Researcher: The target is a glycosyl transferase family protein from Pseudomonas syringae group genomosp. 7.

Target sequence: MSFLPLTDKVHALQLQGRQVALFQPSERLAGAIVFYSQSLLETLASDRQLNSFLANADKNVAVMESLQVPRPPLRIIDSVKVGERSYYFVSQAPMAVDN

Starting antibody Fv, numbered sequentially along the heavy (H:) and light (L:) chains: VH: EVQLVQSGAEVKKPGASVKVSCKASGYMFIIYLIYWVRQAPGQGLEWIGEILVRSGKTNFNEKFKSRATLTVDTSTSTAYLELSSLRSEDTAVYYCARNGRDYYWGQGTLVTVSS VL: DIQMTQSPSSLSASVGDRVTITCKASQNIYYFVAWFQQKPGKAPKGLIRSADTLESGVPSRFSGSGSGTDFTLTISSLQPEDFATYYCQQDYSDTVTFGQGTKVEIK

Computed backbone of the complex, before any changes:
């Protein structure tokens, strides 16, 4: 079971100049990123850290292992399945959509 | 098995400082955040602040910001809370907790401030 | 600061009862709510994160729901080990705040 499809998408985003972080990663995901990547990604341990990080919507993207239902202000910009689990690439949704 | 083991109870006089330790085991210490929370006798939970273990970056409840210091020692997997200029209303049980995927809490450290 | 107001502050219930505890945020916090259980003399224990996600090892009789400002913790069939104080917590803003707690007592 390979995390390469996930790490390839991370690398593609980084080549576009975007910053990628992991939201509350499982030990499996955290370990896989270290194994397949030479750089450690920033981790976002709390909901507040996620919200603050995604405030820079043009640059910042988070990887989530579970959506807990996609809700404003989050927007799914990509996803990948690794085994039975889905991984979601999210950014902050525009604030005007809240109406 | 995830464990957070805190240092023992402390008795302090007003104006002193206290340093509480929180030793973590059973998980990758560097990828999680440590909360510090206190609970005065008969009262609810009050968040003091947090430290992101990887970077050492902190965020505080404004009430404590001028008196609280949060640090980590990754070589011993230990987090520390230091609270200075103690007052009698600082008497409480102080908890560390791992914020992340699942919450885990230390057993608590009673700090008693009396003259 | 975002205030988290729990209700009721206490309740009495019998084993087997369905128990509902609510938590209201002073502003929209989307789904950024956690629930904790605390027994006398013990540290809190995590139950629910992100409004509706059960933590590992938590019995399925516990569930969480809600979004925005109104959140609910439900125990579908109360067990003897569930008599405790329950706290909600928001982690949306720059500061973390807890509800005042709800004590669940045996009738």
């Amino acid at each position: 079971m390979s995390f390469l499809p996930l790490t390839d998408k991370v690398h593609a985003l980084q080549l576009q100049g975007r910053q990628v972080a992991l939201f509350q990663p499982s030990e499996r995901l955290a370990g896989a990123i270290v194994f397949y990547s030479q750089s450690l990604l920033e981790t976002l341990a709390s909901d507040r850290q996620l919200n603050s990080f995604l405030a820079n919507a043009d640059k910042n993207v988070a990887v989530m292992e579970s959506l807990q239902v996609p809700r404003p202000p989050l927007r799914i910009i990509d996803s990948v399945k690794v085994g039975e689990r889905s991984y979601y690439f999210v950014s902050q949704a525009p604030m005007a959509v809240d109406n | 098995e995830v464990q957070l083991v805190q240092s023992g109870a402390e008795v302090k006089k007003p104006g002193a400082s206290v340093k509480v330790s929180c030793k973590a085991s059973g998980y990758m210490f560097i990828i999680y955040l440590i909360y510090w929370v206190r609970q005065a006798p008969g009262q609810g939970l009050e968040w003091i602040g947090e430290i992101l273990v990887r970077s050492g970056k902190t965020n505080f409840n404004e009430k404590f910001k001028s008196r609280a210091t949060l640090t980590v020692d990754t070589s011993t997997s230990t987090a520390y809370l230091e609270l200075s200029s103690l007052r009698s209303e600082d008497t409480a049980v102080y908890y560390c907790a791992r914020n992340g995927r699942d919450y885990y809490w230390g057993q608590g450290t009673l700090v008693t401030v009396s003259s | 600061d975002i205030q988290m107001t729990q209700s009721p502050s206490s309740l009495s219930a019998s084993v087997g009862d369905r128990v509902t505890i609510t938590c209201k945020a002073s502003q929209n916090i989307y789904y950024f709510v956690a629930w904790f259980q605390q027994k006398p003399g013990k540290a809190p224990k995590g139950l629910i994160r992100s409004a509706d996600t059960l933590e590992s090892g938590v019995p399925s009789r516990f569930s969480g729901s809600g979004s925005g400002t109104d959140f609910t913790l439900t125990i579908s069939s109360l067990q003897p080990e569930d008599f405790a104080t329950y706290y909600c917590q928001q982690d949306y803003s720059d500061t973390v705040t807890f509800g005042q707690g709800t004590k669940v007592e045996i009738k």

Modeller: All structures and binding effects here are computational estimates that experiments would have to confirm.

Researcher: The first candidate is L:F32A, in CDR-L1, where the phenylalanine rests against target Asp47 and Asn51. What happens?

Modeller: It is predicted to be deleterious, and the complex cannot be placed reliably. In this background, the ring may help seat the loop.

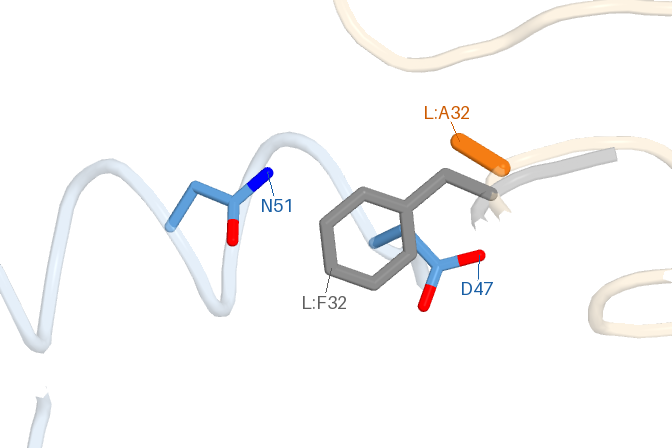
L:F32A beside target Asp47 and Asn51, with the old side chain gray, the new one orange and target residues blue. The close-ups each come from a single predicted structure, whose polar contacts are dashed; the description keeps to bonds found in a majority of the models.

Researcher: What about L:F32K, putting a positive charge by the same Asp47 and Asn51?

Modeller: That is expected to hurt. Lysine could in principle pair with the aspartate, but no dependable binding arrangement emerges to show it. The starting design remains the baseline.

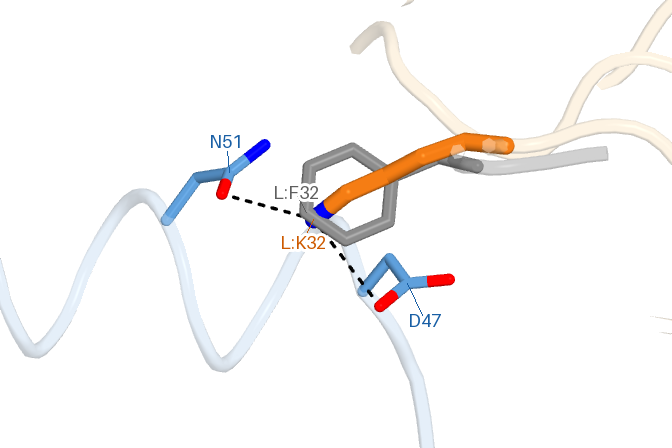
L:F32K with target Asp47 and Asn51.

Researcher: In CDR-H2, H:Leu52 only grazes target Thr43 and Gln49. How does H:L52Q fare?

Modeller: It is predicted to boost binding and becomes the baseline. The glutamine hydrogen-bonds to the Thr43 backbone, which leucine's side chain cannot do, so a polar group may suit this spot. H:Ile31 also reaches target Pro25, though H:Arg54 and H:Asn99 give up contacts.

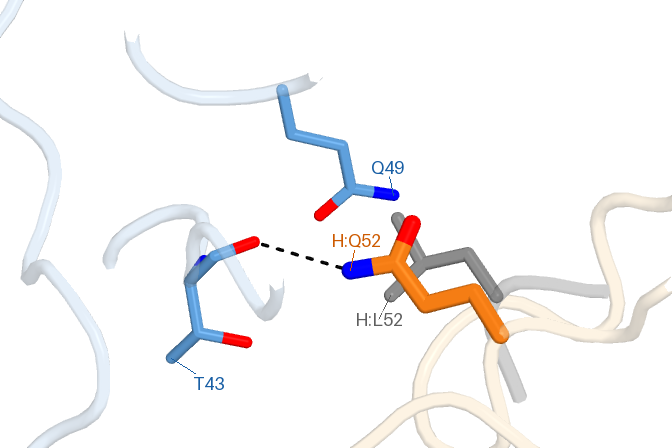
H:L52Q with target Thr43 and Gln49.

Researcher: Next is H:G100L with L:Y31H. The CDR-H3 glycine's backbone hydrogen-bonds to target Gln24, and the CDR-L1 tyrosine lies against target Arg71.

Modeller: The pair is predicted to be strongly deleterious, with no trustworthy pose. Leucine may crowd a place where the backbone approaches the target closely, but either substitution could be responsible.

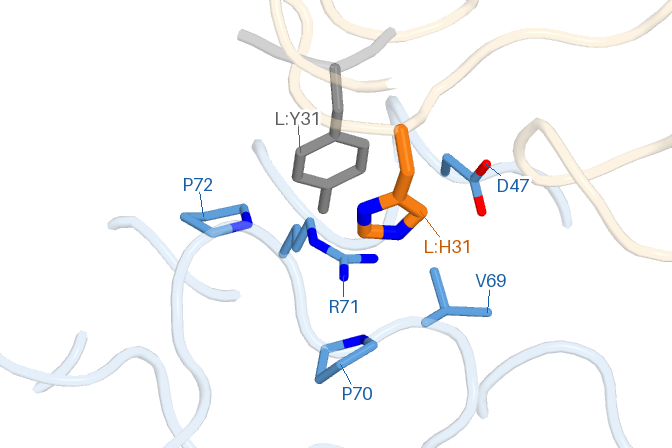
L:Y31H with target Asp47 and Val69 through Pro72.

Researcher: Consider H:E50D, L:Y31W and L:S93G. H:Glu50 in CDR-H2 forms a salt bridge with target Arg48, L:Tyr31 meets Arg71, and the backbone of L:Ser93 in CDR-L3 hydrogen-bonds to Arg48.

Modeller: Together they are predicted to be neutral, so the baseline stands. Aspartate keeps the salt bridge, and tryptophan spreads across target Arg71, Pro73 and Leu74. The glycine loses the hydrogen bond, and L:Ser50 loses one to target Asp47, so gains and losses may cancel.

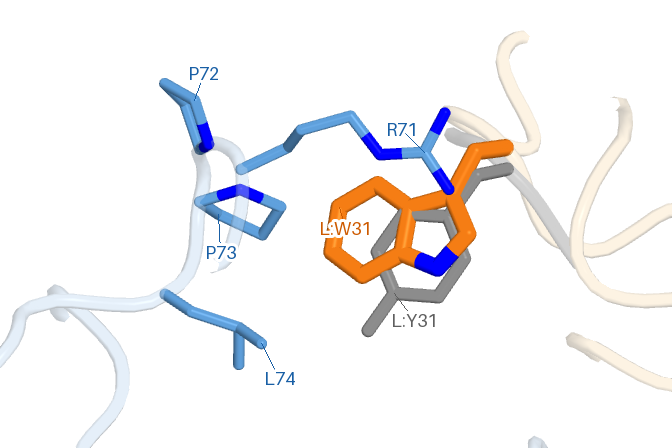
L:Y31W with target Arg71 through Leu74, the old binder overlaid on the new pose.

Researcher: Now H:Y27E is paired with L:F32A. The CDR-H1 tyrosine skims target Glu27, and the phenylalanine contacts Asp47 and Asn51.

Modeller: This candidate is predicted to be beneficial, and both substitutions join the baseline. H:Glu27 stays marginal, while L:Ala32 still touches Asp47. H:Tyr32 gains a hydrogen bond to target Glu27 and H:Arg54 one to the Leu40 backbone, although H:Gln52 loses its bond to Thr43. The contacts don't readily explain the gain. Since L:F32A alone was expected to hurt the starting design, its effect seems to depend on context.

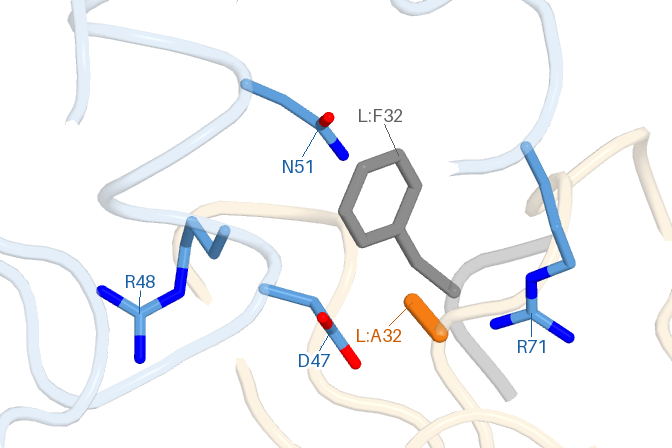
L:F32A with target Asp47, Arg48, Asn51 and Arg71.

Researcher: What of H:I31L with H:N99D? The CDR-H1 isoleucine sits against target Ala30 and Thr43, and the CDR-H3 asparagine brushes Ala45 and Ser46.

Modeller: They are predicted to be harmless but bring no gain, and are not kept. The aspartate forms a salt bridge with target Arg48, while the leucine retains only Ala30. Contacts lost by H:Met28, L:Tyr30 and L:Ala32 may offset the new charge pair.

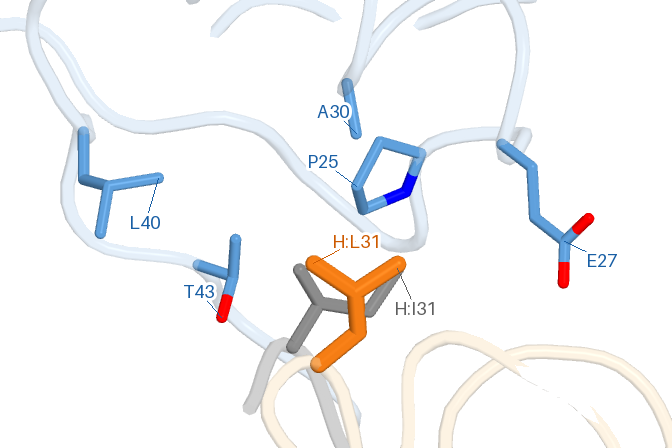
H:I31L with target Pro25, Glu27, Ala30, Leu40 and Thr43.

Researcher: And L:D94T, where the CDR-L3 aspartate hardly reaches target Arg48?

Modeller: The substitution is predicted to be neutral and is left out. Threonine is just as peripheral, suggesting that this acid contributes little to holding the arginine.

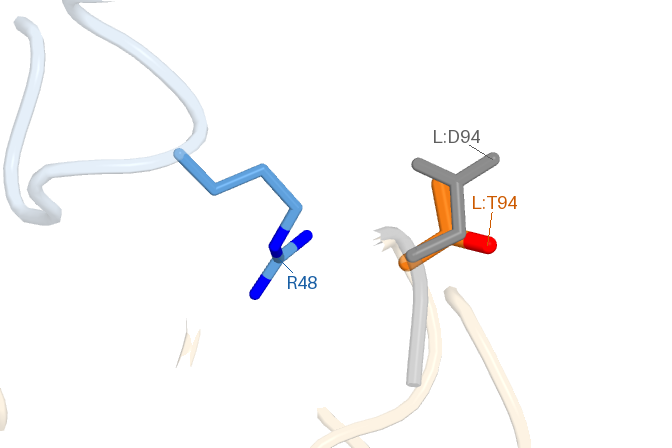
L:D94T with target Arg48.

Researcher: Take H:E50Y with H:G100L. The glutamate pairs with target Arg48, and in this baseline the glycine lightly touches Gln24 and Ala45.

Modeller: These are predicted to diminish binding sharply, leaving no reliable model of the complex. Tyrosine removes a charge partner for Arg48, and leucine again adds bulk to the loop. Their effects can't be separated.

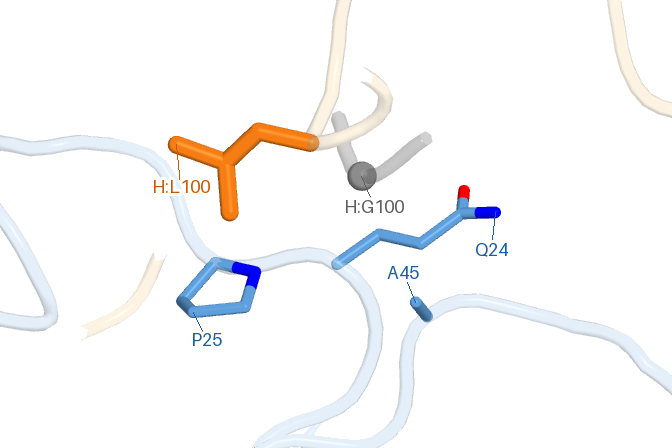
H:G100L with target Gln24, Pro25 and Ala45.

Researcher: What does H:E50R do alone, reversing the charge in that salt bridge to target Arg48?

Modeller: It is predicted to be very harmful. The new arginine has little contact with Arg48, and H:Gln52 loses a hydrogen bond to target Gln49. Attraction has probably turned into repulsion, which fits with aspartate having been tolerated here.

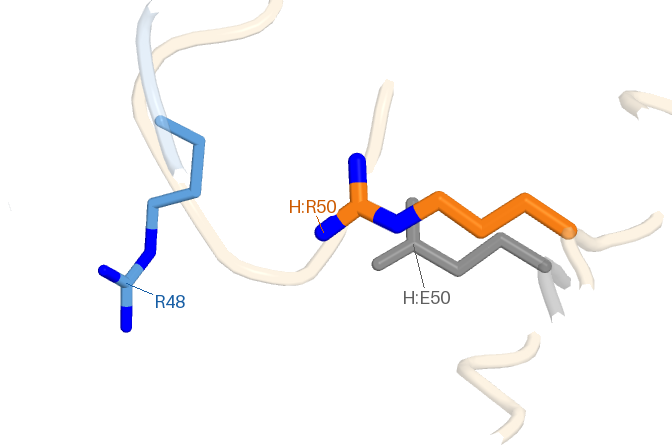
H:E50R with target Arg48.

Researcher: Another candidate combines H:I31L, H:N99D and H:Y103T. H:Ile31 contacts target Ala30 and Thr43, H:Asn99 grazes Ala45 and Ser46, and H:Tyr103 in CDR-H3 has no stable target contact.

Modeller: The combination is expected to help, and all three enter the baseline. The leucine now nestles against target Leu40 and Thr43, the aspartate pairs with Arg48, and L:Asp91 gains contact with Asp47. H:Met28 and H:Tyr32 let go of target Glu27. The first two substitutions were predicted to be neutral together, so H:Y103T makes the difference in this setting. The threonine has no lasting target contact either, so it may act indirectly, through the loop's shape.

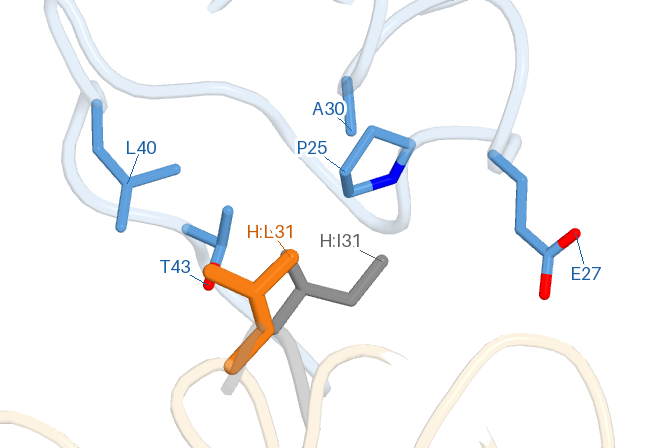
H:I31L with target Pro25, Glu27, Ala30, Leu40 and Thr43.

Researcher: H:Ser55 in CDR-H2 makes no persistent contact with the target. What comes of H:S55N?

Modeller: Predicted binding is about unchanged, and serine stays. The asparagine does hydrogen-bond to target Glu42, but such a bond at the edge may do little more than replace one to water.

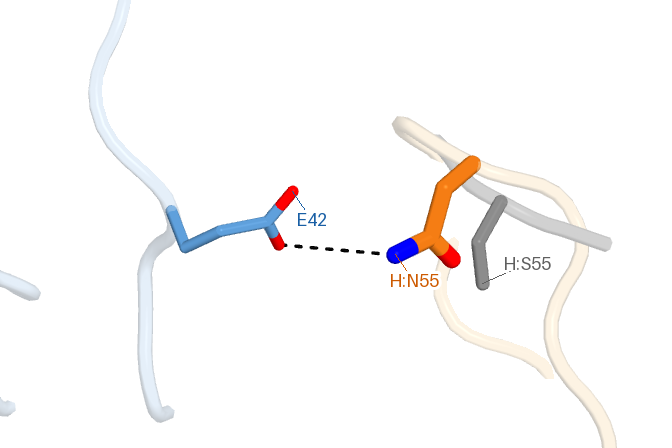
H:S55N with target Glu42.

Researcher: How about H:L33S, L:R49H and L:D91N? H:Leu33 in CDR-H1 lies against target Ala45 and Gln49, and framework L:Arg49 skims Gln24 and Ser46. L:Asp91 in CDR-L3 binds Arg48 by salt bridge and backbone, and hydrogen-bonds to the Asp47 backbone despite their like charges.

Modeller: The set is predicted to be neutral and is not adopted. Serine hydrogen-bonds to Gln49, and histidine stays marginal. Asparagine keeps the backbone bond to Arg48 and trades the salt bridge for a hydrogen bond. Relief of repulsion from Asp47 may compensate for the lost charge pair.

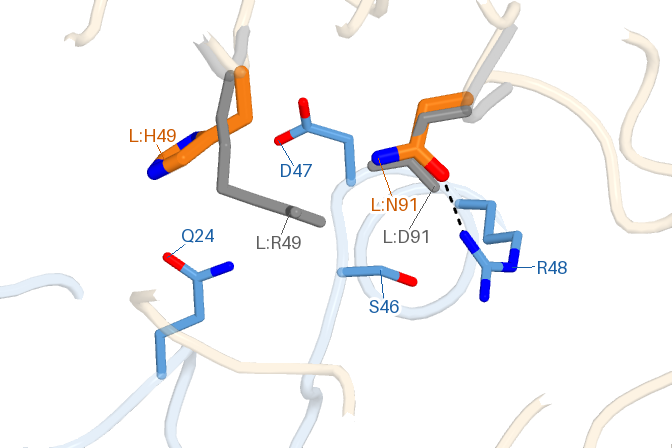
L:D91N and L:R49H with target Gln24, Ser46, Asp47 and Arg48.

Researcher: In CDR-L2, L:Ser50 hydrogen-bonds to target Asp47 and, through its backbone, to Arg71. What is the forecast for L:S50L?

Modeller: It is expected to hurt badly, and the binder's placement becomes uncertain. Leucine lacks the hydroxyl and is probably too bulky for this polar site.

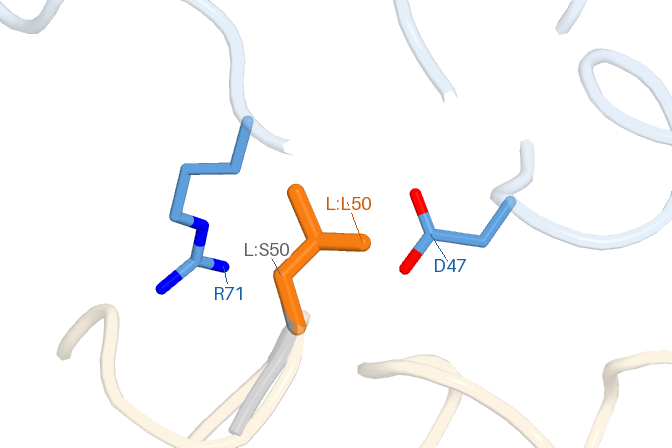
L:S50L with target Asp47 and Arg71, the variant overlaid on the earlier design's pose.

Researcher: Suppose H:E27Y, H:Q52L and H:D99N restore three starting residues. H:Glu27 is near the like-charged target Glu27, H:Gln52 brushes Thr43 and Gln49, and H:Asp99 pairs with Arg48.

Modeller: The reversal is predicted to be strongly deleterious. Tyrosine and leucine make only glancing contacts, and asparagine bonds to the target Ala45 backbone instead of pairing with Arg48. L:Asp91 also loses its Arg48 salt bridge, and L:Tyr92 releases Asn51. Disruption around Arg48 is a plausible cause, though no single substitution is isolated.

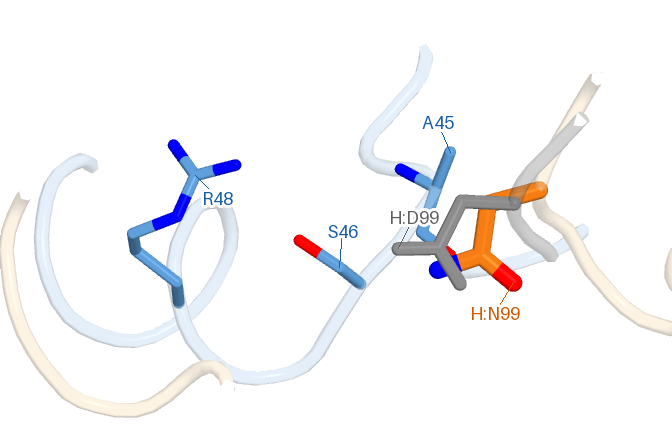
H:D99N with target Ala45, Ser46 and Arg48.

Researcher: And H:D99L by itself, replacing the aspartate that pairs with target Arg48?

Modeller: That is predicted to diminish binding greatly. Leucine merely grazes target Ala45, and the Arg48 salt bridges from both this position and L:Asp91 disappear. The aspartate seems to support a wider polar network in this baseline.

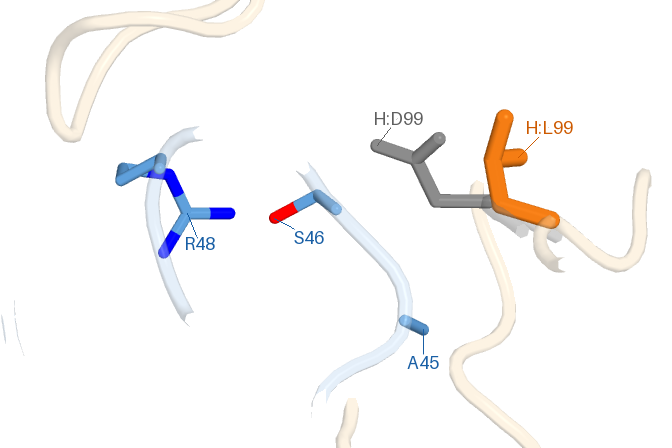
H:D99L with target Ala45, Ser46 and Arg48.

Researcher: What about H:G100N with L:Y31E? The glycine's backbone now hydrogen-bonds to target Gln24 and Ala45, and the tyrosine rests on Arg71.

Modeller: A large loss of binding is predicted. Asparagine touches Gln24 and bonds to the target Pro25 backbone, but the glycine's bonds are gone. Glutamate meets Arg71 without forming a salt bridge. Lost backbone pairing, the missing aromatic ring, or both could be responsible.

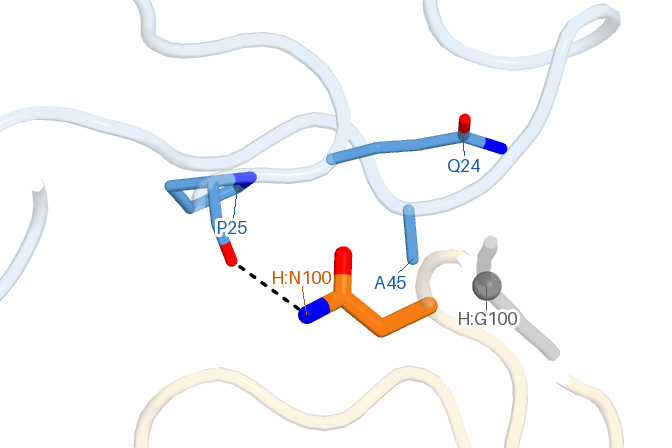
H:G100N with target Gln24, Pro25 and Ala45.

Researcher: L:Asp94 makes only slight contact with target Arg48 and Ser52. How does L:D94H do?

Modeller: It is predicted to be neutral, so aspartate remains. Histidine leans against target Arg48 and Gln49 to no evident benefit. As with threonine, this suggests a tolerant position.

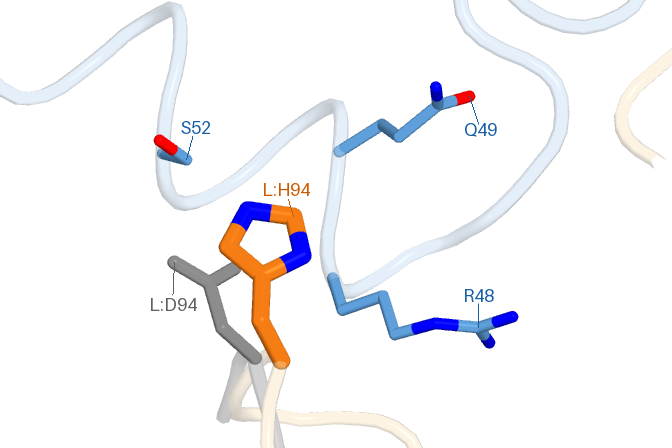
L:D94H with target Arg48, Gln49 and Ser52.

Researcher: Which design is best overall?

Modeller: The one carrying H:Y27E, H:I31L, H:L52Q, H:N99D, H:Y103T and L:F32A. It is predicted to bind far better than the start, with moderate confidence in the modelled interface.

Final sequence: VH: EVQLVQSGAEVKKPGASVKVSCKASGEMFILYLIYWVRQAPGQGLEWIGEIQVRSGKTNFNEKFKSRATLTVDTSTSTAYLELSSLRSEDTAVYYCARDGRDTYWGQGTLVTVSS VL: DIQMTQSPSSLSASVGDRVTITCKASQNIYYAVAWFQQKPGKAPKGLIRSADTLESGVPSRFSGSGSGTDFTLTISSLQPEDFATYYCQQDYSDTVTFGQGTKVEIK

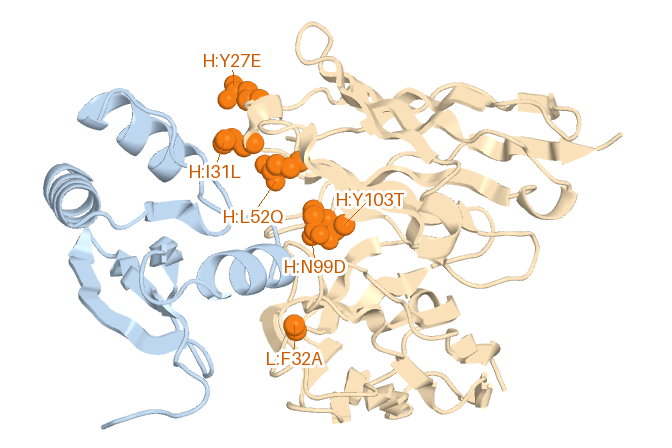
The final complex, with the target pale blue, the binder pale orange and side chains that differ from the start as orange spheres.

Researcher: What does this target want from a binder?

Modeller: Above all, the predictions favor acidic side chains around target Arg48, at H:50 and H:99. L:Asp91 joins them, though asparagine is tolerated there in combination. They also favor small, polar L:Ser50 beside target Asp47, and H:Gly100 with its backbone against Gln24 and Ala45. Every candidate replacing that glycine is predicted to be much worse, although each carries another substitution.

Around this core, the best model has aliphatic H:Leu31 against target Leu40 and Thr43, H:Arg54 bonding to the Leu40 and Leu41 backbone, and L:Asp52 and aromatic L:Tyr31 meeting Arg71. The predictions also prefer glutamine to leucine at H:52 and, in the setting tested, threonine to tyrosine at H:103.

They argue against a positive charge at H:50 and against hydrophobic bulk at H:99, L:50 and probably H:100. Extra contacts at H:55 or L:94 bring no predicted gain.